# Reading an antibody interface on the Hippea ATP synthase epsilon chain

The target is the epsilon chain of ATP synthase from Hippea, a small subunit of the enzyme's central stalk. The site lies mostly on β-strands, with hydrophobic side chains running between acidic and basic ones.

Target sequence: MPLNCSIVTPSKSIFEGKIEYISAPGQVGEFGVLPGHESFVTVLDVGIIDVHIADNDKKRYLIVGGYFEITEDNIVVIADDVLSKEEINIEEAKEKLQEYKNELSSLKQGDANYELIRRKVKTYEKMLELTS

Starting antibody Fv: VH: EVQLQQSGPELVQPGASVKISCKTSGYTLRGVIMHWVKQSHGKSLEWIGGILPVFDYTSYKQSFKDKATLTVDKSSSTAYMELNSLTSEDSAVYYCATPPYAYWGQGTLVTVSA VL: DILLTQSPAILSVSPGERVSFSCRASQSVGNELHWFQQRINGSPRLLIEYASKLASGIPSRFSGSGSGTDFTLTINSVESEDIADYYCQQLYSKTRTFGSGTKLEIK

Numbering is sequential along each chain, rather than by an antibody scheme. All structures and binding outcomes here are computed, and none is measured. Each variant is built on, and compared with, the best design so far, which I call the template.

## 1. Light-chain S93D

Relative to the starting template, light-chain S93D is predicted to bind far worse. The serine, in CDR-L3, has no persistent contact with the target, yet with aspartate there the complex cannot be modelled reliably. The contacts do not explain this, and we keep the serine.

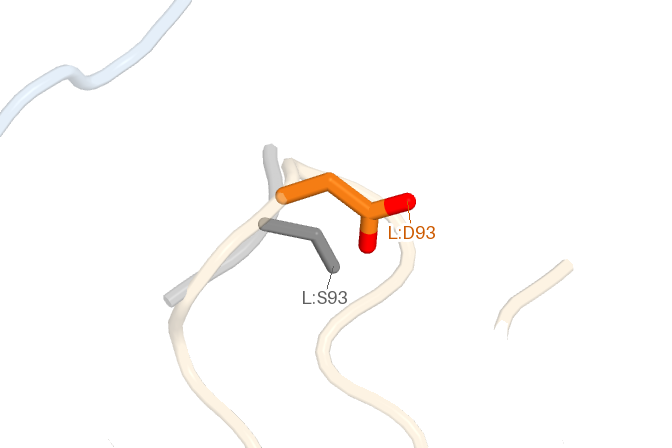
Light-chain S93D, with the old side chain gray and the new one orange; target residues, blue in these close-ups, are too distant to appear here. These views use one predicted model apiece and draw its polar contacts as dashes; only those that persist from model to model count as bonds in the text.

## 2. Light-chain K94E

The light-chain K94E variant's predicted affinity is higher than the template's. Both side chains lie against target K12, so this CDR-L3 change turns a pairing of like charges into a complementary one. No salt bridge appears, but relief of repulsion plausibly outweighs the loss of a hydrogen bond from light-chain R96 to target S13. This becomes the template.

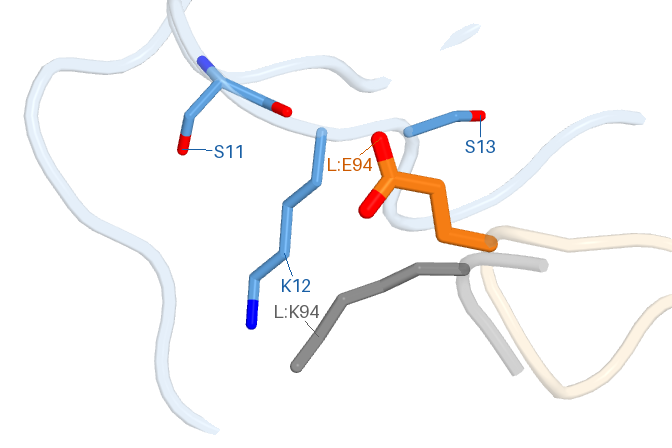
Light-chain K94E beside target S11, K12 and S13.

## 3. Light-chain Y50T and E94L

In silico, affinity declines sharply with light-chain Y50T and E94L, and no dependable binding arrangement emerges. In the template, the CDR-L2 tyrosine rests on target F15 and I53 and hydrogen-bonds to the backbone of K18. Threonine is probably too short to cover that patch, while leucine removes the favorable charge beside target K12. Either could be responsible, and neither is kept.

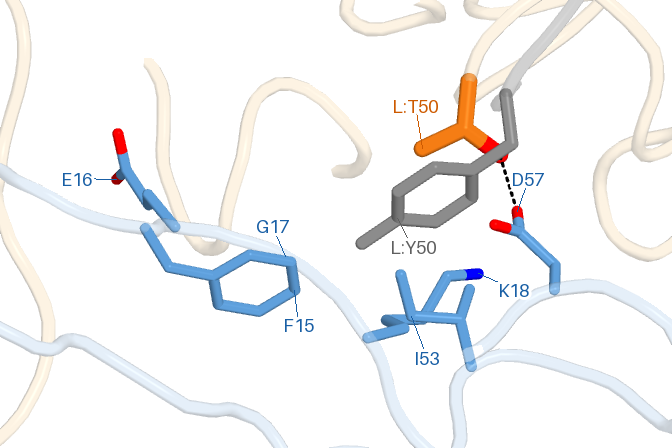
Light-chain Y50T with target F15, K18, I53 and their neighbors.

## 4. Heavy-chain H35I and Y57R

Heavy-chain H35I with Y57R is expected to bind much more weakly than the template, and has no credible modelled pose. The CDR-H1 histidine hydrogen-bonds to target E16, which isoleucine cannot do. The CDR-H2 tyrosine lies against target P10 and K12 and bonds to the S13 backbone; arginine would put a positive charge beside that lysine. Both look costly, and the template stands.

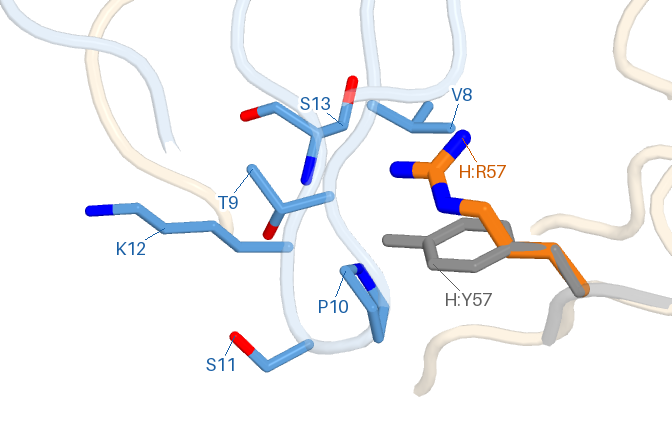
Heavy-chain Y57R, superposed on the template's pose, alongside target V8 through S13.

## 5. Heavy-chain F55Y and light-chain G30D

Predicted affinity is higher for the variant carrying heavy-chain F55Y and light-chain G30D. The CDR-H2 ring stays on target I78 but gives up its contact with V76. In CDR-L1, aspartate forms a salt bridge to target K59 where glycine had no regular partner. That bridge is the more obvious gain, although the pairing prevents us from assigning credit. Both changes enter the template.

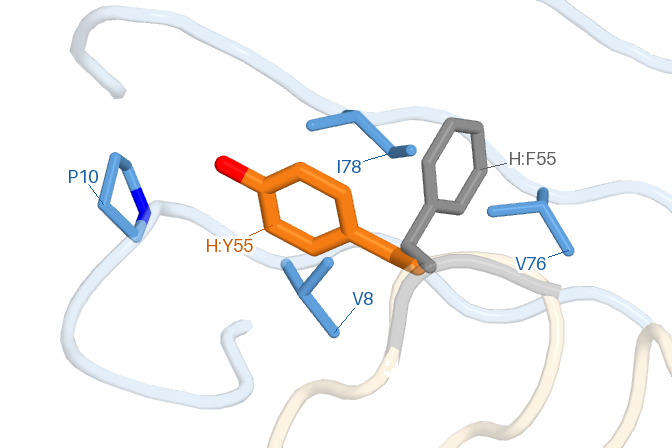
Heavy-chain F55Y near target V8, P10, V76 and I78.

## 6. Heavy-chain P100W and light-chain D30L

With heavy-chain P100W and light-chain D30L, computed affinity falls steeply, and the Fv finds no convincing placement. The CDR-H3 proline sits against target E16 and G17, where an indole may simply not fit. Leucine also removes the salt bridge to target K59. Since earlier designs dock without that bridge, I suspect crowding by the tryptophan, but cannot separate the effects. We keep neither.

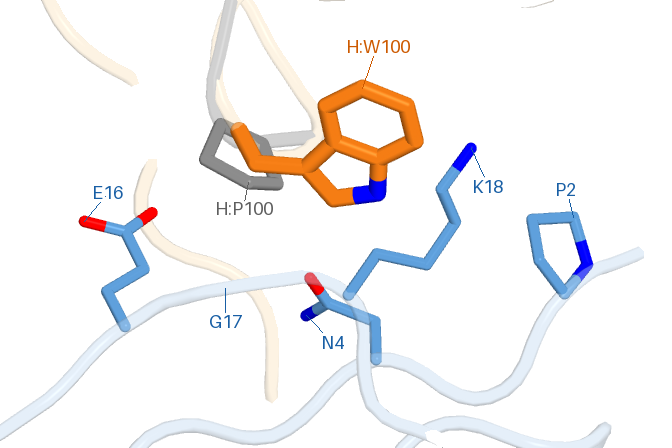
Heavy-chain P100W, overlaid on the template's pose, near target N4, E16, G17 and K18.

## 7. Heavy-chain R30Y and light-chain N31Q

Compared with the template, heavy-chain R30Y with light-chain N31Q is predicted to bind worse. In CDR-H1, tyrosine still touches and hydrogen-bonds to target E69, but cannot reproduce arginine's salt bridge. In CDR-L1, asparagine's hydrogen bonds to target D57 and K59 disappear, and the longer glutamine only grazes N56 and D57. Charge seems to matter at one position and length at the other. The template is unchanged.

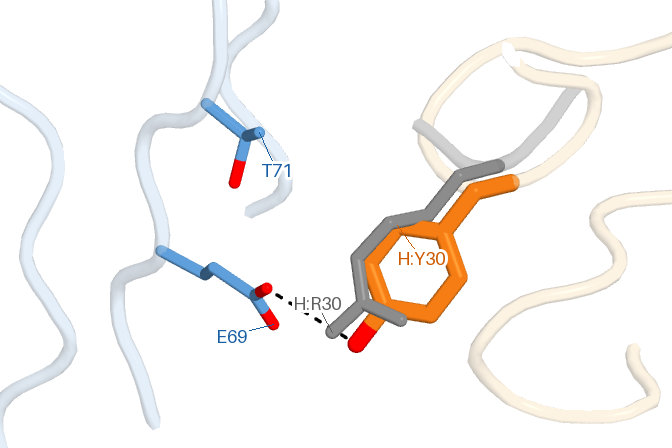
Heavy-chain R30Y beside target E69 and T71.

## 8. Heavy-chain T28N and Y57W

The heavy-chain T28N and Y57W variant has about the same modelled affinity as the template. Asparagine loses threonine's hydrogen bond to target E72 and merely brushes E72 and N74. Tryptophan keeps tyrosine's packing on target V8, P10 and K12, extends it to S13, and moves the backbone hydrogen bond from S13 to T9. Heavy-chain Y55 also gains a hydrogen bond to target E69 and packing on V76. Gains and losses may cancel, and the pair is not adopted.

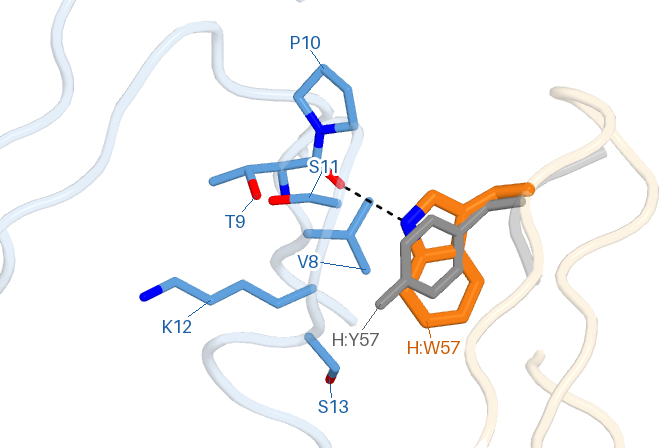
Heavy-chain Y57W against target V8, T9, P10, K12 and S13.

## 9. Heavy-chain I33E and P99A

In silico, heavy-chain I33E with P99A loses a great deal of affinity, leaving the binding geometry uncertain. The CDR-H1 isoleucine lies on target E16, so glutamate would force like charges together. Alanine replaces a proline that contacts target N4 and may stiffen CDR-H3. Repulsion is the simpler explanation, though it is not tested alone. Both are dropped.

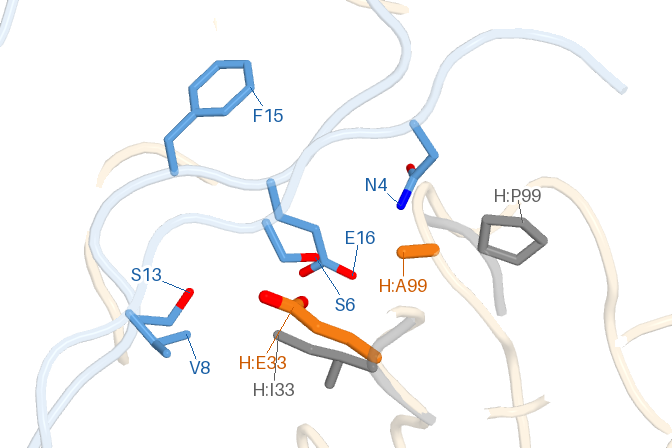
Heavy-chain I33E and P99A, superposed on the template's pose, with target N4, S6 and E16 among the surrounding residues.

## 10. Heavy-chain Y27M and T28H

Heavy-chain Y27M with T28H is expected to bind about as well as the template. Neither tyrosine nor methionine engages the target consistently. Histidine trades threonine's hydrogen bond to target E72 for a glancing contact, suggesting that this CDR-H1 bond contributes little. The template stays.

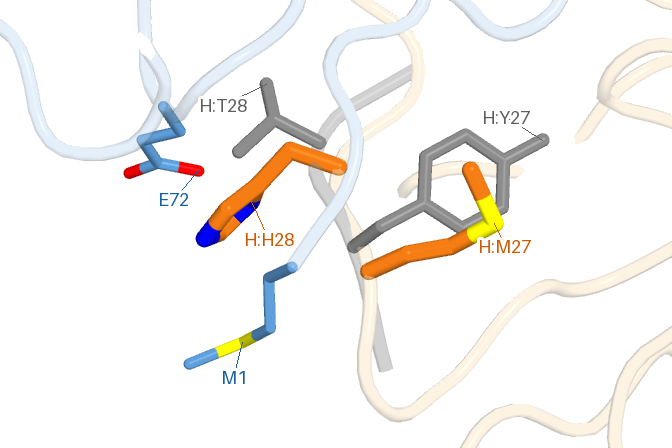
Heavy-chain Y27M and T28H near target M1 and E72.

## 11. Heavy-chain Y27F and light-chain Y50F

Heavy-chain Y27F with light-chain Y50F has a higher predicted affinity than the template. The heavy-chain phenylalanine only skims target E72. The light-chain one loses the hydrogen bond to the target K18 backbone but keeps F15 and I53 and adds G17, while light-chain K53 gains a hydrogen bond to the backbone of target I53. Shedding the hydroxyl may let the ring settle better on this hydrophobic patch, though neither change is isolated. Both are carried forward.

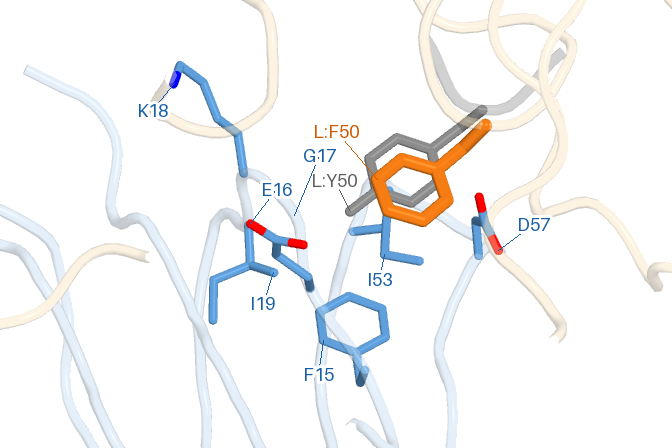
Light-chain Y50F among target F15, G17, K18 and I53.

## 12. Light-chain A55E

Computed affinity with light-chain A55E is on par with the template's. Glutamate reaches from CDR-L2 to form a salt bridge with target K18, where alanine makes no lasting contact. That lysine already pairs with light-chain framework residue E49 in the starting design, so another acid may add little beyond the cost of desolvating it. Alanine stays.

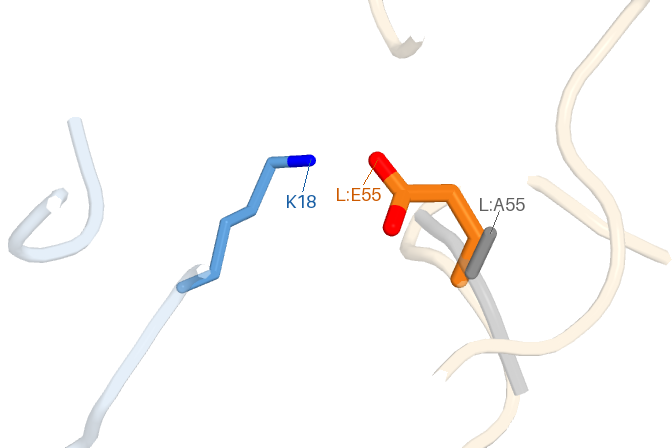
Light-chain A55E beside target K18.

## 13. Heavy-chain Y57W and light-chain K53R

Relative to the template, heavy-chain Y57W with light-chain K53R is predicted to bind better. Tyrosine here packs against target V8 and K12; tryptophan adds P10 and S13, and again shifts the backbone hydrogen bond from S13 to T9. In CDR-L2, arginine retains lysine's bond to the target I53 backbone, lies along K18 and bonds to its backbone too, as a broad guanidinium group can.

Heavy-chain T28 loses a backbone hydrogen bond to target E72. Since tryptophan brings no net gain in variant 8, arginine may matter more, but the backgrounds differ. Both join the template.

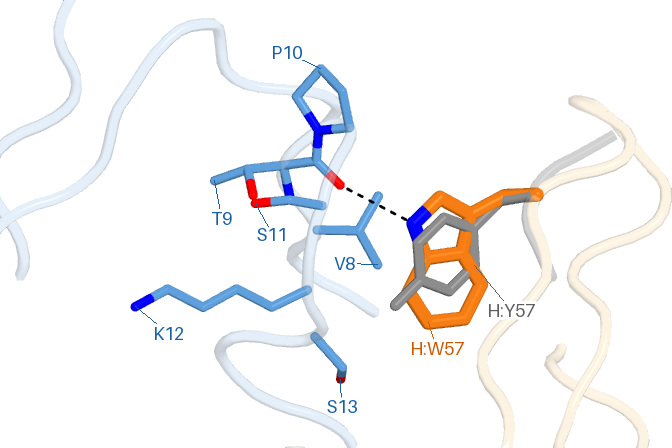
Heavy-chain Y57W alongside target V8, T9, P10, K12 and S13.

## 14. Heavy-chain T28N

On its own, heavy-chain T28N leaves predicted affinity essentially unchanged. This time asparagine preserves the hydrogen bond to target E72 and also packs against it, while heavy-chain Y55 loses contact with target Y67. Alongside variants 8 and 10, this suggests a tolerant position. We retain threonine.

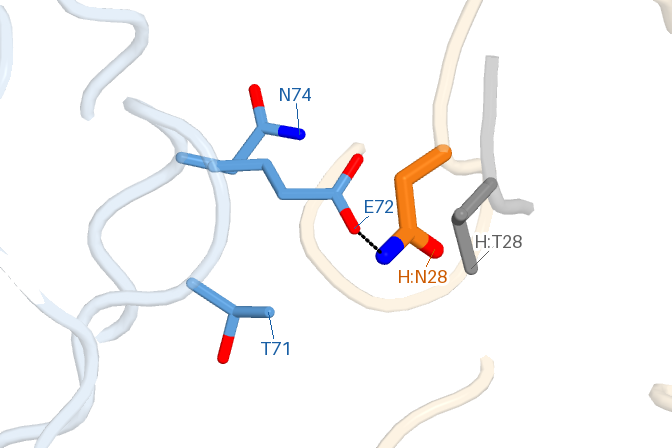
Heavy-chain T28N near target T71, E72 and N74.

## 15. Heavy-chain R30L and light-chain F50Y

In silico, affinity declines with heavy-chain R30L and light-chain F50Y. Leucine abandons the salt bridge to target E69 and finds nothing in its place. The restored tyrosine regains its bond to the target K18 backbone but loses G17, and light-chain R53 loses its own bond to that backbone, suggesting competition. Heavy-chain Y55 also leaves target Y67. The result agrees with variants 7 and 11 without isolating either change, and the template holds.

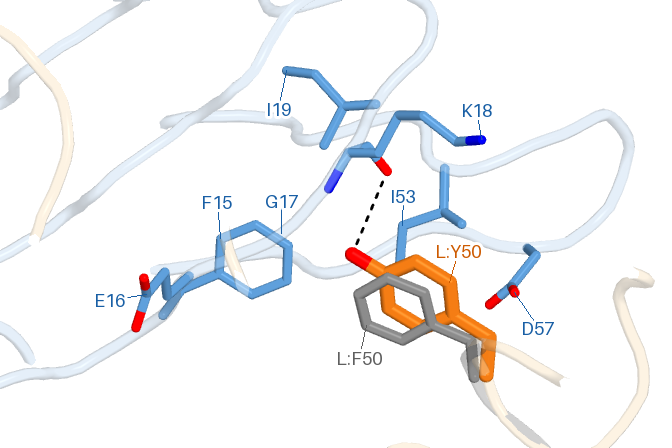
Light-chain F50Y among target F15, G17, K18 and I53.

## 16. Heavy-chain P100A and light-chain A55E

Heavy-chain P100A with light-chain A55E is expected to bind much like the template. Alanine loses target G17 but stays against E16, and its backbone can now hydrogen-bond to that residue. Glutamate again bridges to target K18, and heavy-chain Y55 loses target Y67. A small replacement for proline seems acceptable, consistent with crowding in variant 6. Neither change is kept.

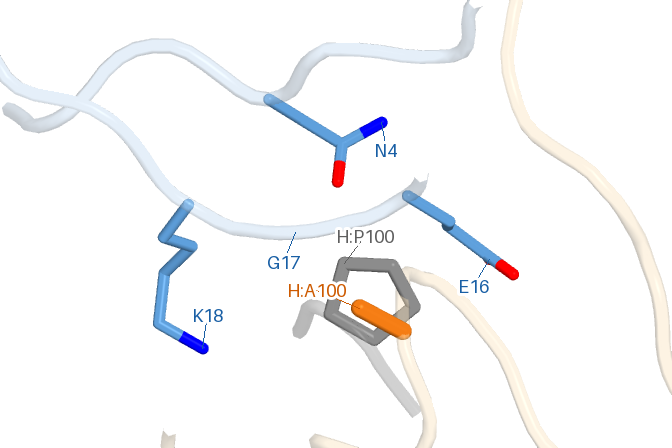
Heavy-chain P100A beside target N4, E16, G17 and K18.

## The final design and what the target favors

The best design is variant 13, with a confidently modelled interface and far better predicted binding than the start. It carries heavy-chain Y27F, F55Y and Y57W, and light-chain G30D, Y50F, K53R and K94E.

Final Fv: VH: EVQLQQSGPELVQPGASVKISCKTSGFTLRGVIMHWVKQSHGKSLEWIGGILPVYDWTSYKQSFKDKATLTVDKSSSTAYMELNSLTSEDSAVYYCATPPYAYWGQGTLVTVSA VL: DILLTQSPAILSVSPGERVSFSCRASQSVDNELHWFQQRINGSPRLLIEFASRLASGIPSRFSGSGSGTDFTLTINSVESEDIADYYCQQLYSETRTFGSGTKLEIK

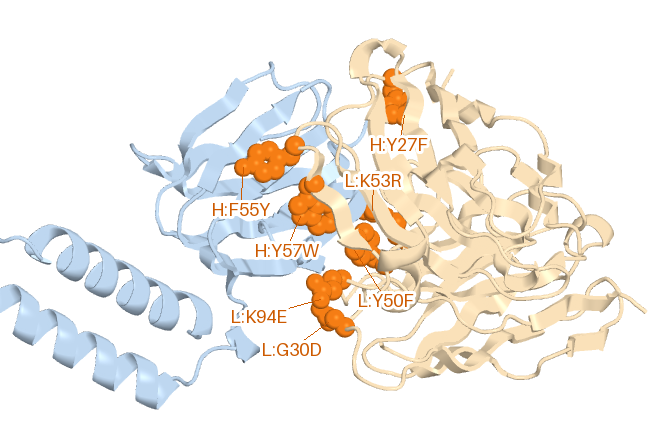
The final complex, with the target pale blue, the Fv pale orange and side chains that differ from the start as orange spheres.

The predictions favor aromatic cover for the hydrophobic surfaces: light-chain F50 on target F15 and I53, heavy-chain Y55 on target Y67 and I78, and heavy-chain W57 along target V8 to S13. Around these they favor matched charges, with light-chain D30 at target K59, light-chain E94 at target K12 and heavy-chain R30 at target E69. Light-chain N31 and R53 supply well-placed hydrogen bonds. Target E16 appears central, held by heavy-chain I33 and H35 and light-chain R96, with a compact residue at heavy-chain 100.

Most changes come in pairs, so individual preferences remain inferences. The models argue against like charges facing target K12 or E16, bulk at heavy-chain 100, losing the ring at light-chain 50, and aspartate at light-chain 93. Varying heavy-chain 28 or adding another acid at target K18 brings no predicted gain.